The target was a DUF6894 domain-containing protein from Methylobacterium.

Target sequence: MPRYFIDFEDGGTRLNDDDGQDFADLQAARDAAIGALPDVGREVPPGDGRRLFMAHVRGEDGQTLCTIRLELDARCRPDPAAALPEKRER

Starting nanobody (VHH), numbered sequentially: QLQLVESGGGLVQAGGSLRLSCTASGSNYNMGWFRQGPGKEREFVAYIISSIGSTYYADSVKGRFTISRDNAKNTLYLQMNSLKSEDTAVYYCAAIISIRLTAEVWGKGTRVTVSS

Structure prediction before any mutation:
Amino acid sequence: MPRYFIDFEDGGTRLNDDDGQDFADLQAARDAAIGALPDVGREVPPGDGRRLFMAHVRGEDGQTLCTIRLELDARCRPDPAAALPEKRER
Amino acid sequence: QLQLVESGGGLVQAGGSLRLSCTASGSNYNMGWFRQGPGKEREFVAYIISSIGSTYYADSVKGRFTISRDNAKNTLYLQMNSLKSEDTAVYYCAAIISIRLTAEVWGKGTRVTVSS
């Protein structure tokens, strides 16, 4: 079975896979990396509501064969409740 | 409620080996090891992603330490080979929730002393 290396990124933080694992083929390694991204990105930064998580699947020669992105982009319009007449319980 | 219990710490000579264990009361957590040496801040050691089994290490332990997991026993292991005096620390098992190595739950620690 071929060996693949799965690296992860979250902003400026990177985890490099030095050992690798054996997979049936590149698609199996890609699917494993895709499935893992939600598990490693459980934090949501406060503030602007944006996070980009990446996985990189490398072959034995060190060449990146797949790049996988998981993006959170939470966009809000202005809160219309701030323009409402006075309310006691909002 | 997740609980983590470490074991396997002890006194070992430099160049020797030791295996730490961490038993978890639940599953479905990515897990890892941290350590705190005398007068030092707690530092990352090793991390395993449970869904795919991939492993990640601090530069200071690469090639010497191996993290592994037995899913049937809910047990995390750290095999420590070629031990150095700098490896002297309290070793903590942790449930890690992000690539930034943020720990949500900590074990109580197991002490490792490496003598010259």
């Amino acid at each position: 079975m071929p060996r693949y290396f799965i690296d992860f990124e979250d902003g400026g933080t990177r985890l490099n896979d030095d050992d690798g694992q054996d997979f049936a083929d590149l698609q199996a390694a890609r699917d494993a990396a895709i499935g893992a991204l939600p598990d490693v990105g459980r934090e949501v930064p406060p503030g602007d509501g944006r996070r980009l998580f990446m996985a990189h699947v490398r072959g034995e020669d060190g060449q990146t064969l797949c790049t996988i992105r998981l993006e959170l982009d939470a966009r809000c319009r202005p809160d219309p409740a701030a323009a409402l007449p006075e309310k006691r319980e909002r | 409620q997740l609980q983590l219990v470490e074991s396997g710490g002890g006194l070992v000579q430099a160049g020797g080996s030791l295996r730490l264990s961490c038993t978890a009361s639940g599953s479905n957590y990515n897990m890892g090891w941290f350590r705190q040496g005398p007068g030092k801040e707690r530092e990352f050691v090793a991390y395993i992603i449970s869904s795919i089994g991939s492993t990640y290490y601090a530069d200071s332990v690469k090639g010497r330490f191996t993290i592994s997991r037995d899913n049937a026993k809910n047990t995390l292991y750290l095999q420590m080979n070629s031990l150095k005096s700098e490896d002297t620390a309290v070793y903590y098992c942790a449930a890690i929730i992000s690539i930034r190595l943020t720990a949500e739950v900590w074990g109580k620690g197991t002490r490792v002393t490496v003598s010259s």

All structures and binding effects described here were predicted computationally, not measured.

## Design 1

Ser98Ile/Ile99Tyr in the nanobody gave a large predicted loss against the starting design. Ser98 had hydrogen-bonded to target Glu43, while Ile99 lay against target Phe8, Glu9, Asp10, Leu15 and Val40. No reliable pose emerged, so a lost hydroxyl at 98 and crowding at 99 were only possible explanations.

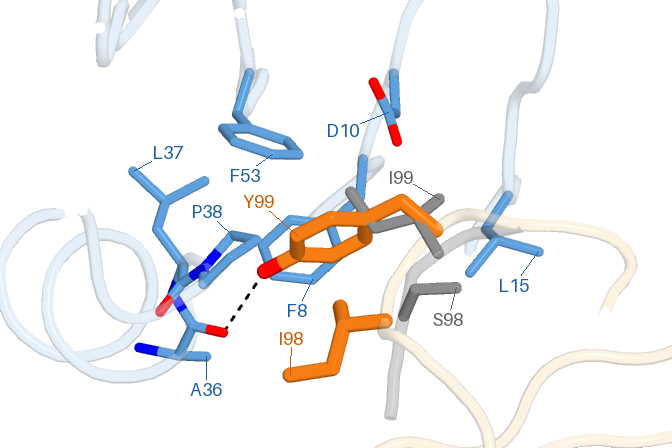
Ile99Tyr/Ser98Ile near target Phe8, Asp10 and Leu15, with old side chains gray, new ones orange and target residues blue. Each close-up shows one of several predicted models, with close polar atoms joined by dashes; the text follows the consensus of the predictions, so the two can differ.

## Design 2

Tyr56Trp/Ser98Thr also ranked far worse than the start. Tyr56 had hydrogen-bonded to the backbone of target Ile6 and rested against Phe8, Leu15, Asn16 and Asp17. Tryptophan, larger and lacking the hydroxyl, may have fitted poorly, but the complex was too uncertain to separate its effect from threonine's.

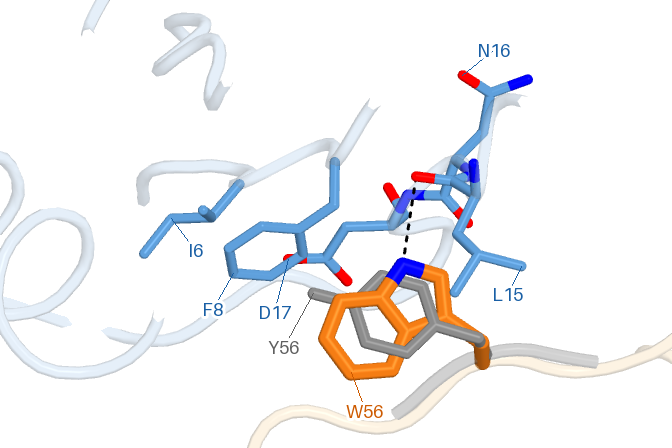
Tyr56Trp beside target Ile6, Phe8 and Leu15 to Asp17.

## Design 3

With Tyr47Leu/Arg100Glu, the modelled interface deteriorated relative to the start. Leu47 only grazed target Leu15, where tyrosine had packed. The charge reversal traded a salt bridge to target Asp10 for one to Arg51, leaving Glu100 beside Asp10's negative charge. Binder Ile49 and Ser98 also lost their respective contacts with target Phe8 and Glu43.

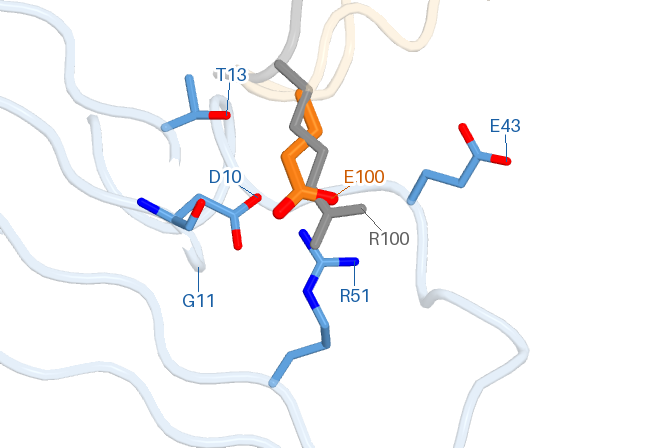
Arg100Glu with target Asp10, Glu43 and Arg51.

## Design 4

Ile97Pro/Leu101Thr was expected to hurt, so the starting design remained the current lead. Ile97 had packed against target Arg42 and Glu43, and Leu101 against target Leu15, but their replacements made only glancing contacts. Binder Ser98 and Thr102 lost their hydrogen bonds to Glu43, perhaps because proline reshaped the loop.

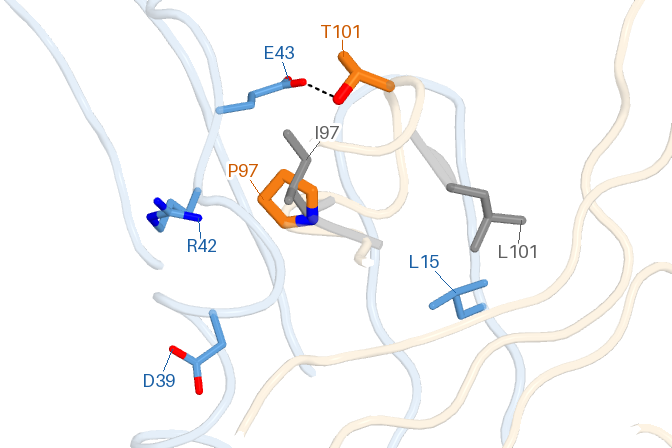
Ile97Pro/Leu101Thr near target Leu15, Arg42 and Glu43.

## Design 5

Asn30His/Ile52Tyr was predicted to be strongly deleterious. Asn30 had only brushed target Asp39 and Val40, whereas Ile52 occupied a hydrophobic patch formed by target Phe8, Ala32 and Ala36. Both substitutions added bulk, but without a dependable pose neither could be singled out.

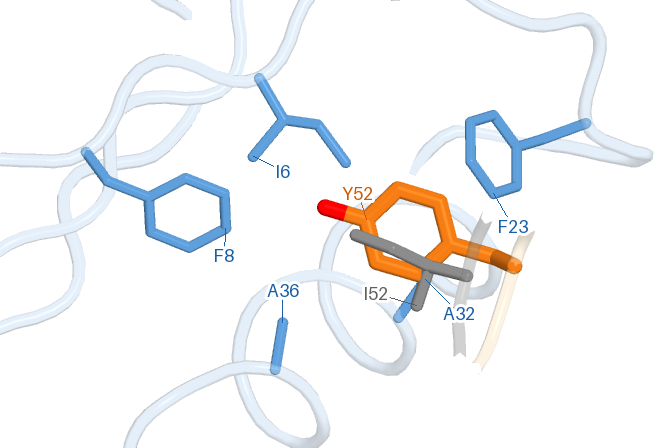
Ile52Tyr among target Phe8, Phe23, Ala32 and Ala36.

## Design 6

Tyr47Ala/Tyr56Asn ranked better and became the current lead. Ala47 gave up contact with target Leu15. Asn56 still packed there and hydrogen-bonded to the target backbone at Asn16 instead of Ile6.

Binder Tyr29, Ile49 and Ser50 gained packing against target Asp39, Leu15 and Phe8, respectively, although other contacts went, including Ser98's hydrogen bond to target Glu43. Removing two large rings may have let the surfaces settle differently, with neither substitution isolated as the cause.

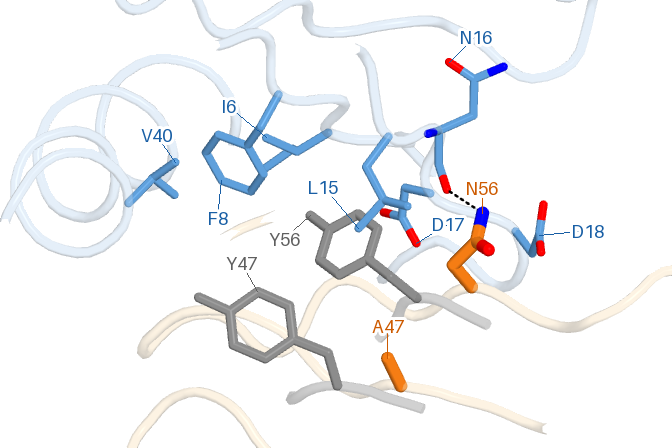
Tyr56Asn/Tyr47Ala with target Ile6, Phe8, Leu15 and Asn16.

## Design 7

Against the new lead, Arg100Tyr/Leu101Val produced a large predicted loss. Tyr100 stayed against target Thr13 but replaced the salt bridge to Asp10 with a hydrogen bond, and the shorter Val101 hardly reached target Leu15. Binder Tyr29, Ser50 and Ser51 lost contacts too, suggesting a disturbance beyond the substituted loop.

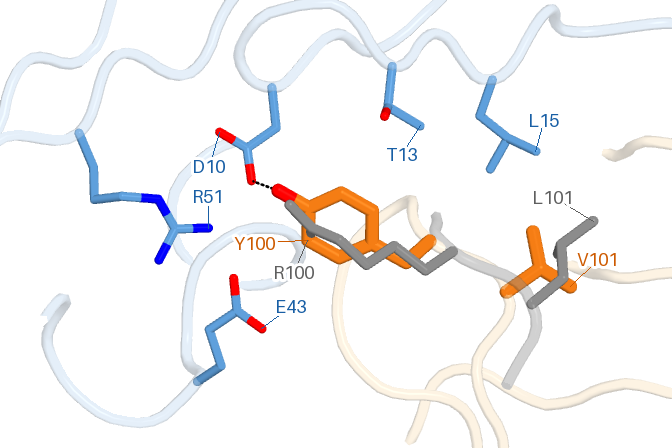
Arg100Tyr/Leu101Val beside target Asp10, Thr13 and Leu15.

## Design 8

Tyr29Ser/Thr55Lys ranked worse than the current lead. Serine lost the ring's packing against target Asp39. Lys55 kept the backbone pairing with target Asp18 but lacked threonine's hydrogen bonds to Asp17 and Asp19. This acidic loop may suit a short hydroxyl-bearing side chain better than a long, positive one.

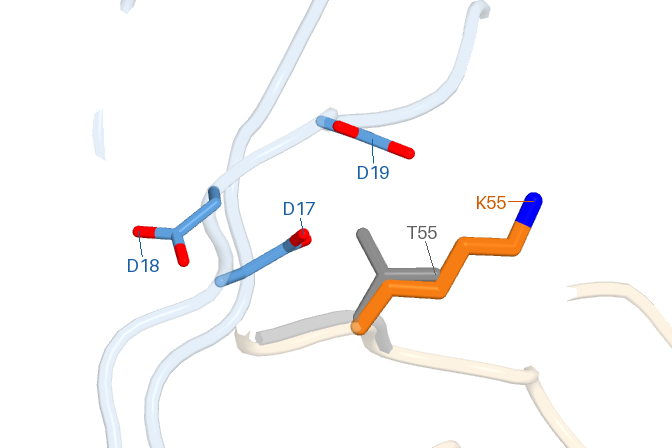
Thr55Lys alongside target Asp17, Asp18 and Asp19.

## Design 9

The modelled interface also deteriorated with Tyr29Ser/Ser50Ile. Neither new residue held a steady contact, whereas Tyr29 had met target Asp39 and Ser50 target Phe8. Binder Ser51 also lost its hydrogen bonds to Asp39. Tyr29Ser had now featured in two losses, hinting that the ring mattered, though it was never changed alone.

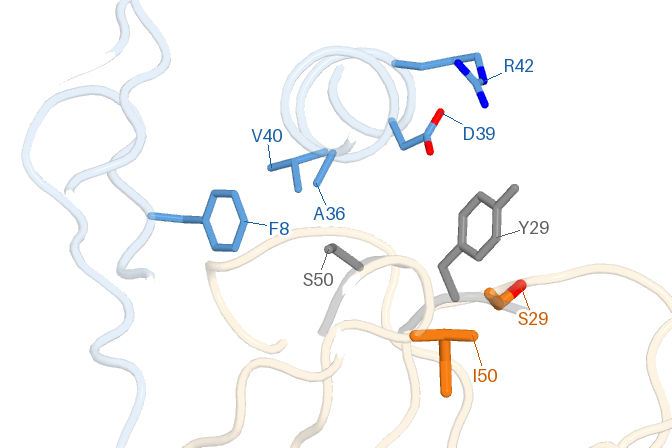
Tyr29Ser/Ser50Ile near target Phe8, Ala36 and Asp39.

## Design 10

Ser98Asn/Ile99Leu brought a predicted gain and was carried forward into the current lead. Ser98 had been only skimming the target, while the longer Asn98 packed against target Glu43 and hydrogen-bonded to it. Leu99 retained packing with target Phe8, Glu9, Asp10 and Leu15, dropping Thr13.

Binder Arg100 added a salt bridge to Glu43, and binder Asn30 and Ile97 gained hydrogen bonds to the target backbone at Asp39 and Arg42, respectively. This richer polar network plausibly explained the gain, although either substitution could have enabled it.

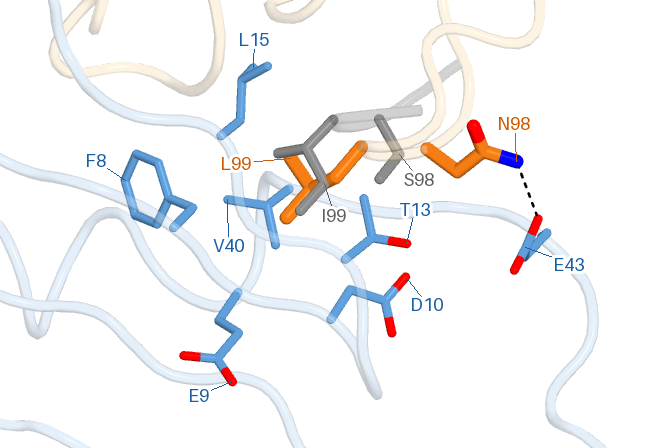
Ile99Leu/Ser98Asn with target Phe8, Asp10, Leu15 and Glu43.

## Design 11

Ser54Asp/Asn56Tyr was expected to hurt badly. Ser54 had hydrogen-bonded to the backbone of target Ile6 while touching Phe8 and Asp17. The variant could not be placed reliably, but aspartate might have repelled Asp17, and the restored tyrosine might have competed for the same spot.

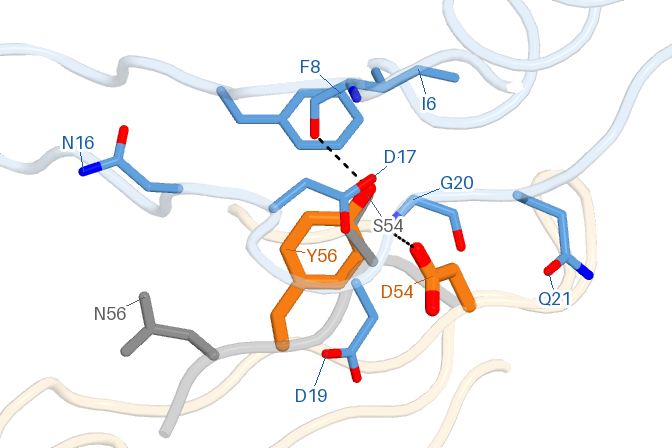
Asn56Tyr/Ser54Asp near target Ile6, Phe8 and Asp17.

## Design 12

Thr55Val/Leu99Gln ranked far worse. Valine removed the hydroxyl suited to hydrogen bonding with target Asp19, and glutamine put a polar amide where leucine had met target Phe8 and Leu15. Either could have been costly, but there was no trustworthy pose to check.

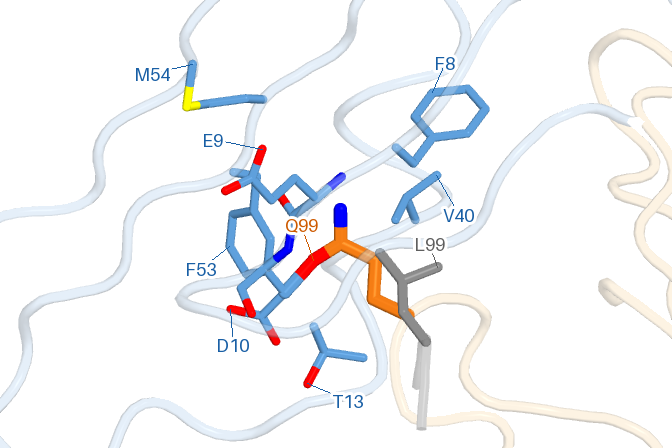
Leu99Gln among target Phe8, Glu9, Asp10 and Val40.

## Design 13

A large predicted loss followed Tyr29Phe/Ile49Glu. Position 29, previously against target Asp39, lost only a hydroxyl. Ile49 had nestled among target Phe8, Leu15 and Val40, so a charge in that hydrophobic patch seemed the likelier problem, although the binding geometry remained unresolved.

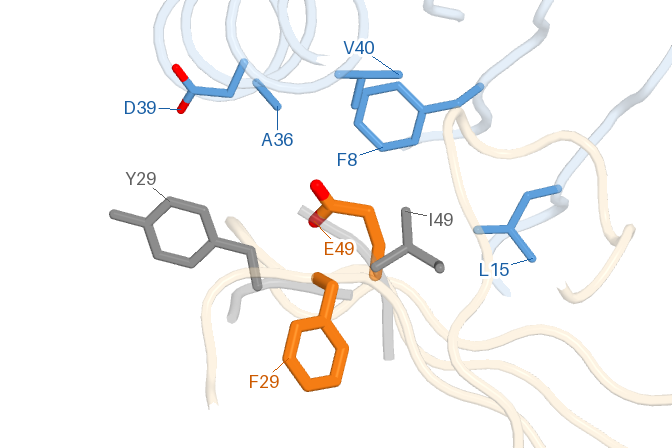
Ile49Glu/Tyr29Phe with target Phe8, Leu15, Asp39 and Val40.

## Design 14

Thr55Lys/Asn56Tyr made the modelled interface deteriorate sharply. Tyr56 recovered its original contacts, including the bond to target Ile6, but Lys55 kept none of threonine's hydrogen bonds to target Asp17 through Asp19. Binder Tyr29 and Asn30 also lost their hold on target Asp39. Gains elsewhere apparently could not compensate.

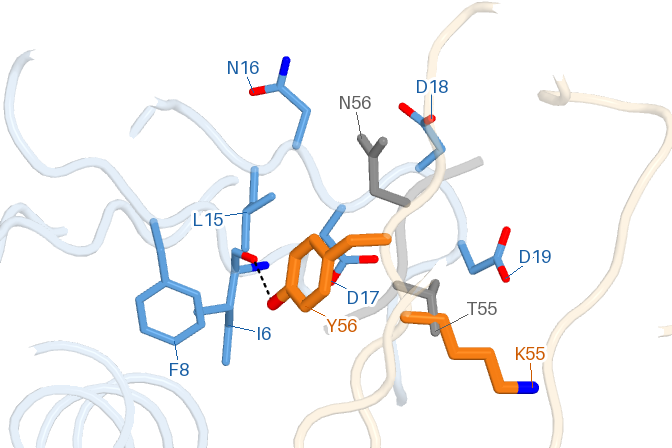
Asn56Tyr/Thr55Lys beside target Ile6, Phe8 and Leu15 to Asp19.

## Design 15

Thr55Asn/Asn56Arg was predicted to be highly deleterious. Arg56 formed a salt bridge with target Asp17 and bonded to the target backbone at Ile6 rather than Asn16. However, Asn55 made no lasting contact and the nanobody shifted. The new charge pair seemed a poor exchange for threonine's grip on the acidic loop.

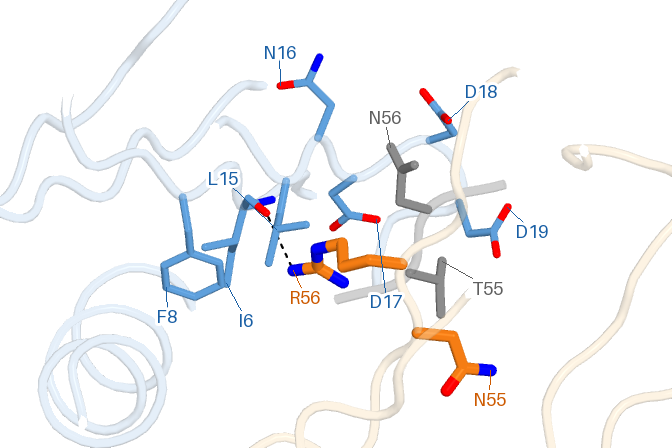
Asn56Arg/Thr55Asn near target Ile6, Leu15, Asp17 and Asp19.

## Design 16

Ile52Tyr/Arg100Asp was predicted to be roughly neutral, and the current lead was retained. Tyr52 left target Phe8, Ala32 and Ala36 for Asp17, Gln21 and Phe23, hydrogen-bonding to Asp17. Asp100 lost arginine's salt bridges to target Asp10 and Glu43, and binder Asn98 lost Glu43 too. Gains and losses may have cancelled. Tyrosine could evidently fit at 52 here, so its size alone was unlikely to explain design 5.

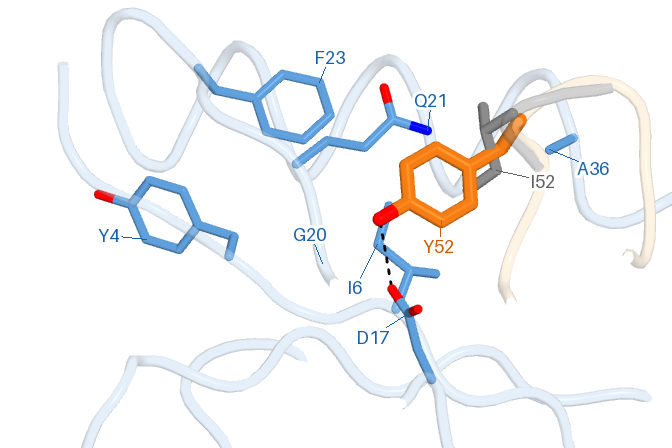
Ile52Tyr with target Ile6, Asp17, Gln21 and Phe23.

## What the predictions favored

Design 10 was the best overall, carrying Tyr47Ala/Tyr56Asn/Ser98Asn/Ile99Leu. It ranked far better than the start, with moderate confidence in its predicted interface.

Final sequence: QLQLVESGGGLVQAGGSLRLSCTASGSNYNMGWFRQGPGKEREFVAAIISSIGSTNYADSVKGRFTISRDNAKNTLYLQMNSLKSEDTAVYYCAAIINLRLTAEVWGKGTRVTVSS

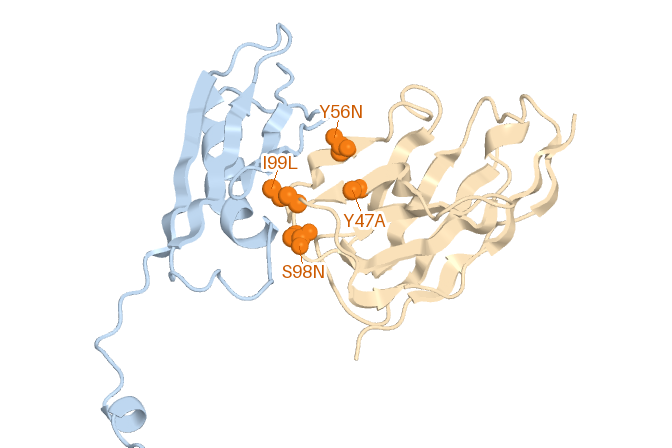
The whole final complex, with the target pale blue, the binder pale orange and side chains differing from the start as orange spheres.

Because substitutions came in pairs, individual preferences remained inferences. The predictions favored aliphatic side chains over the target's Phe8 and Leu15 patch, supplied by binder Ile49, Leu99 and Leu101, with Ile52 extending toward the target helix. Along target Asn16 to Asp19, they favored compact hydrogen-bonding residues: binder Ser54, Asn56 and especially Thr55, whose replacement always accompanied a loss. Binder Tyr29 provided a ring against target Asp39, and Asn98 an amide for target Glu43. Binder Arg100 bridged target Asp10 and Glu43, although one design dispensed with it at no clear net cost.

The predictions argued against charged or polar residues at binder positions 49 and 99, an acid at 54, smaller side chains at 29 and 101, and bulky ones at 56. Adding positive charge opposite the acidic loop was also disfavored when it came at the expense of Thr55's hydrogen bonds.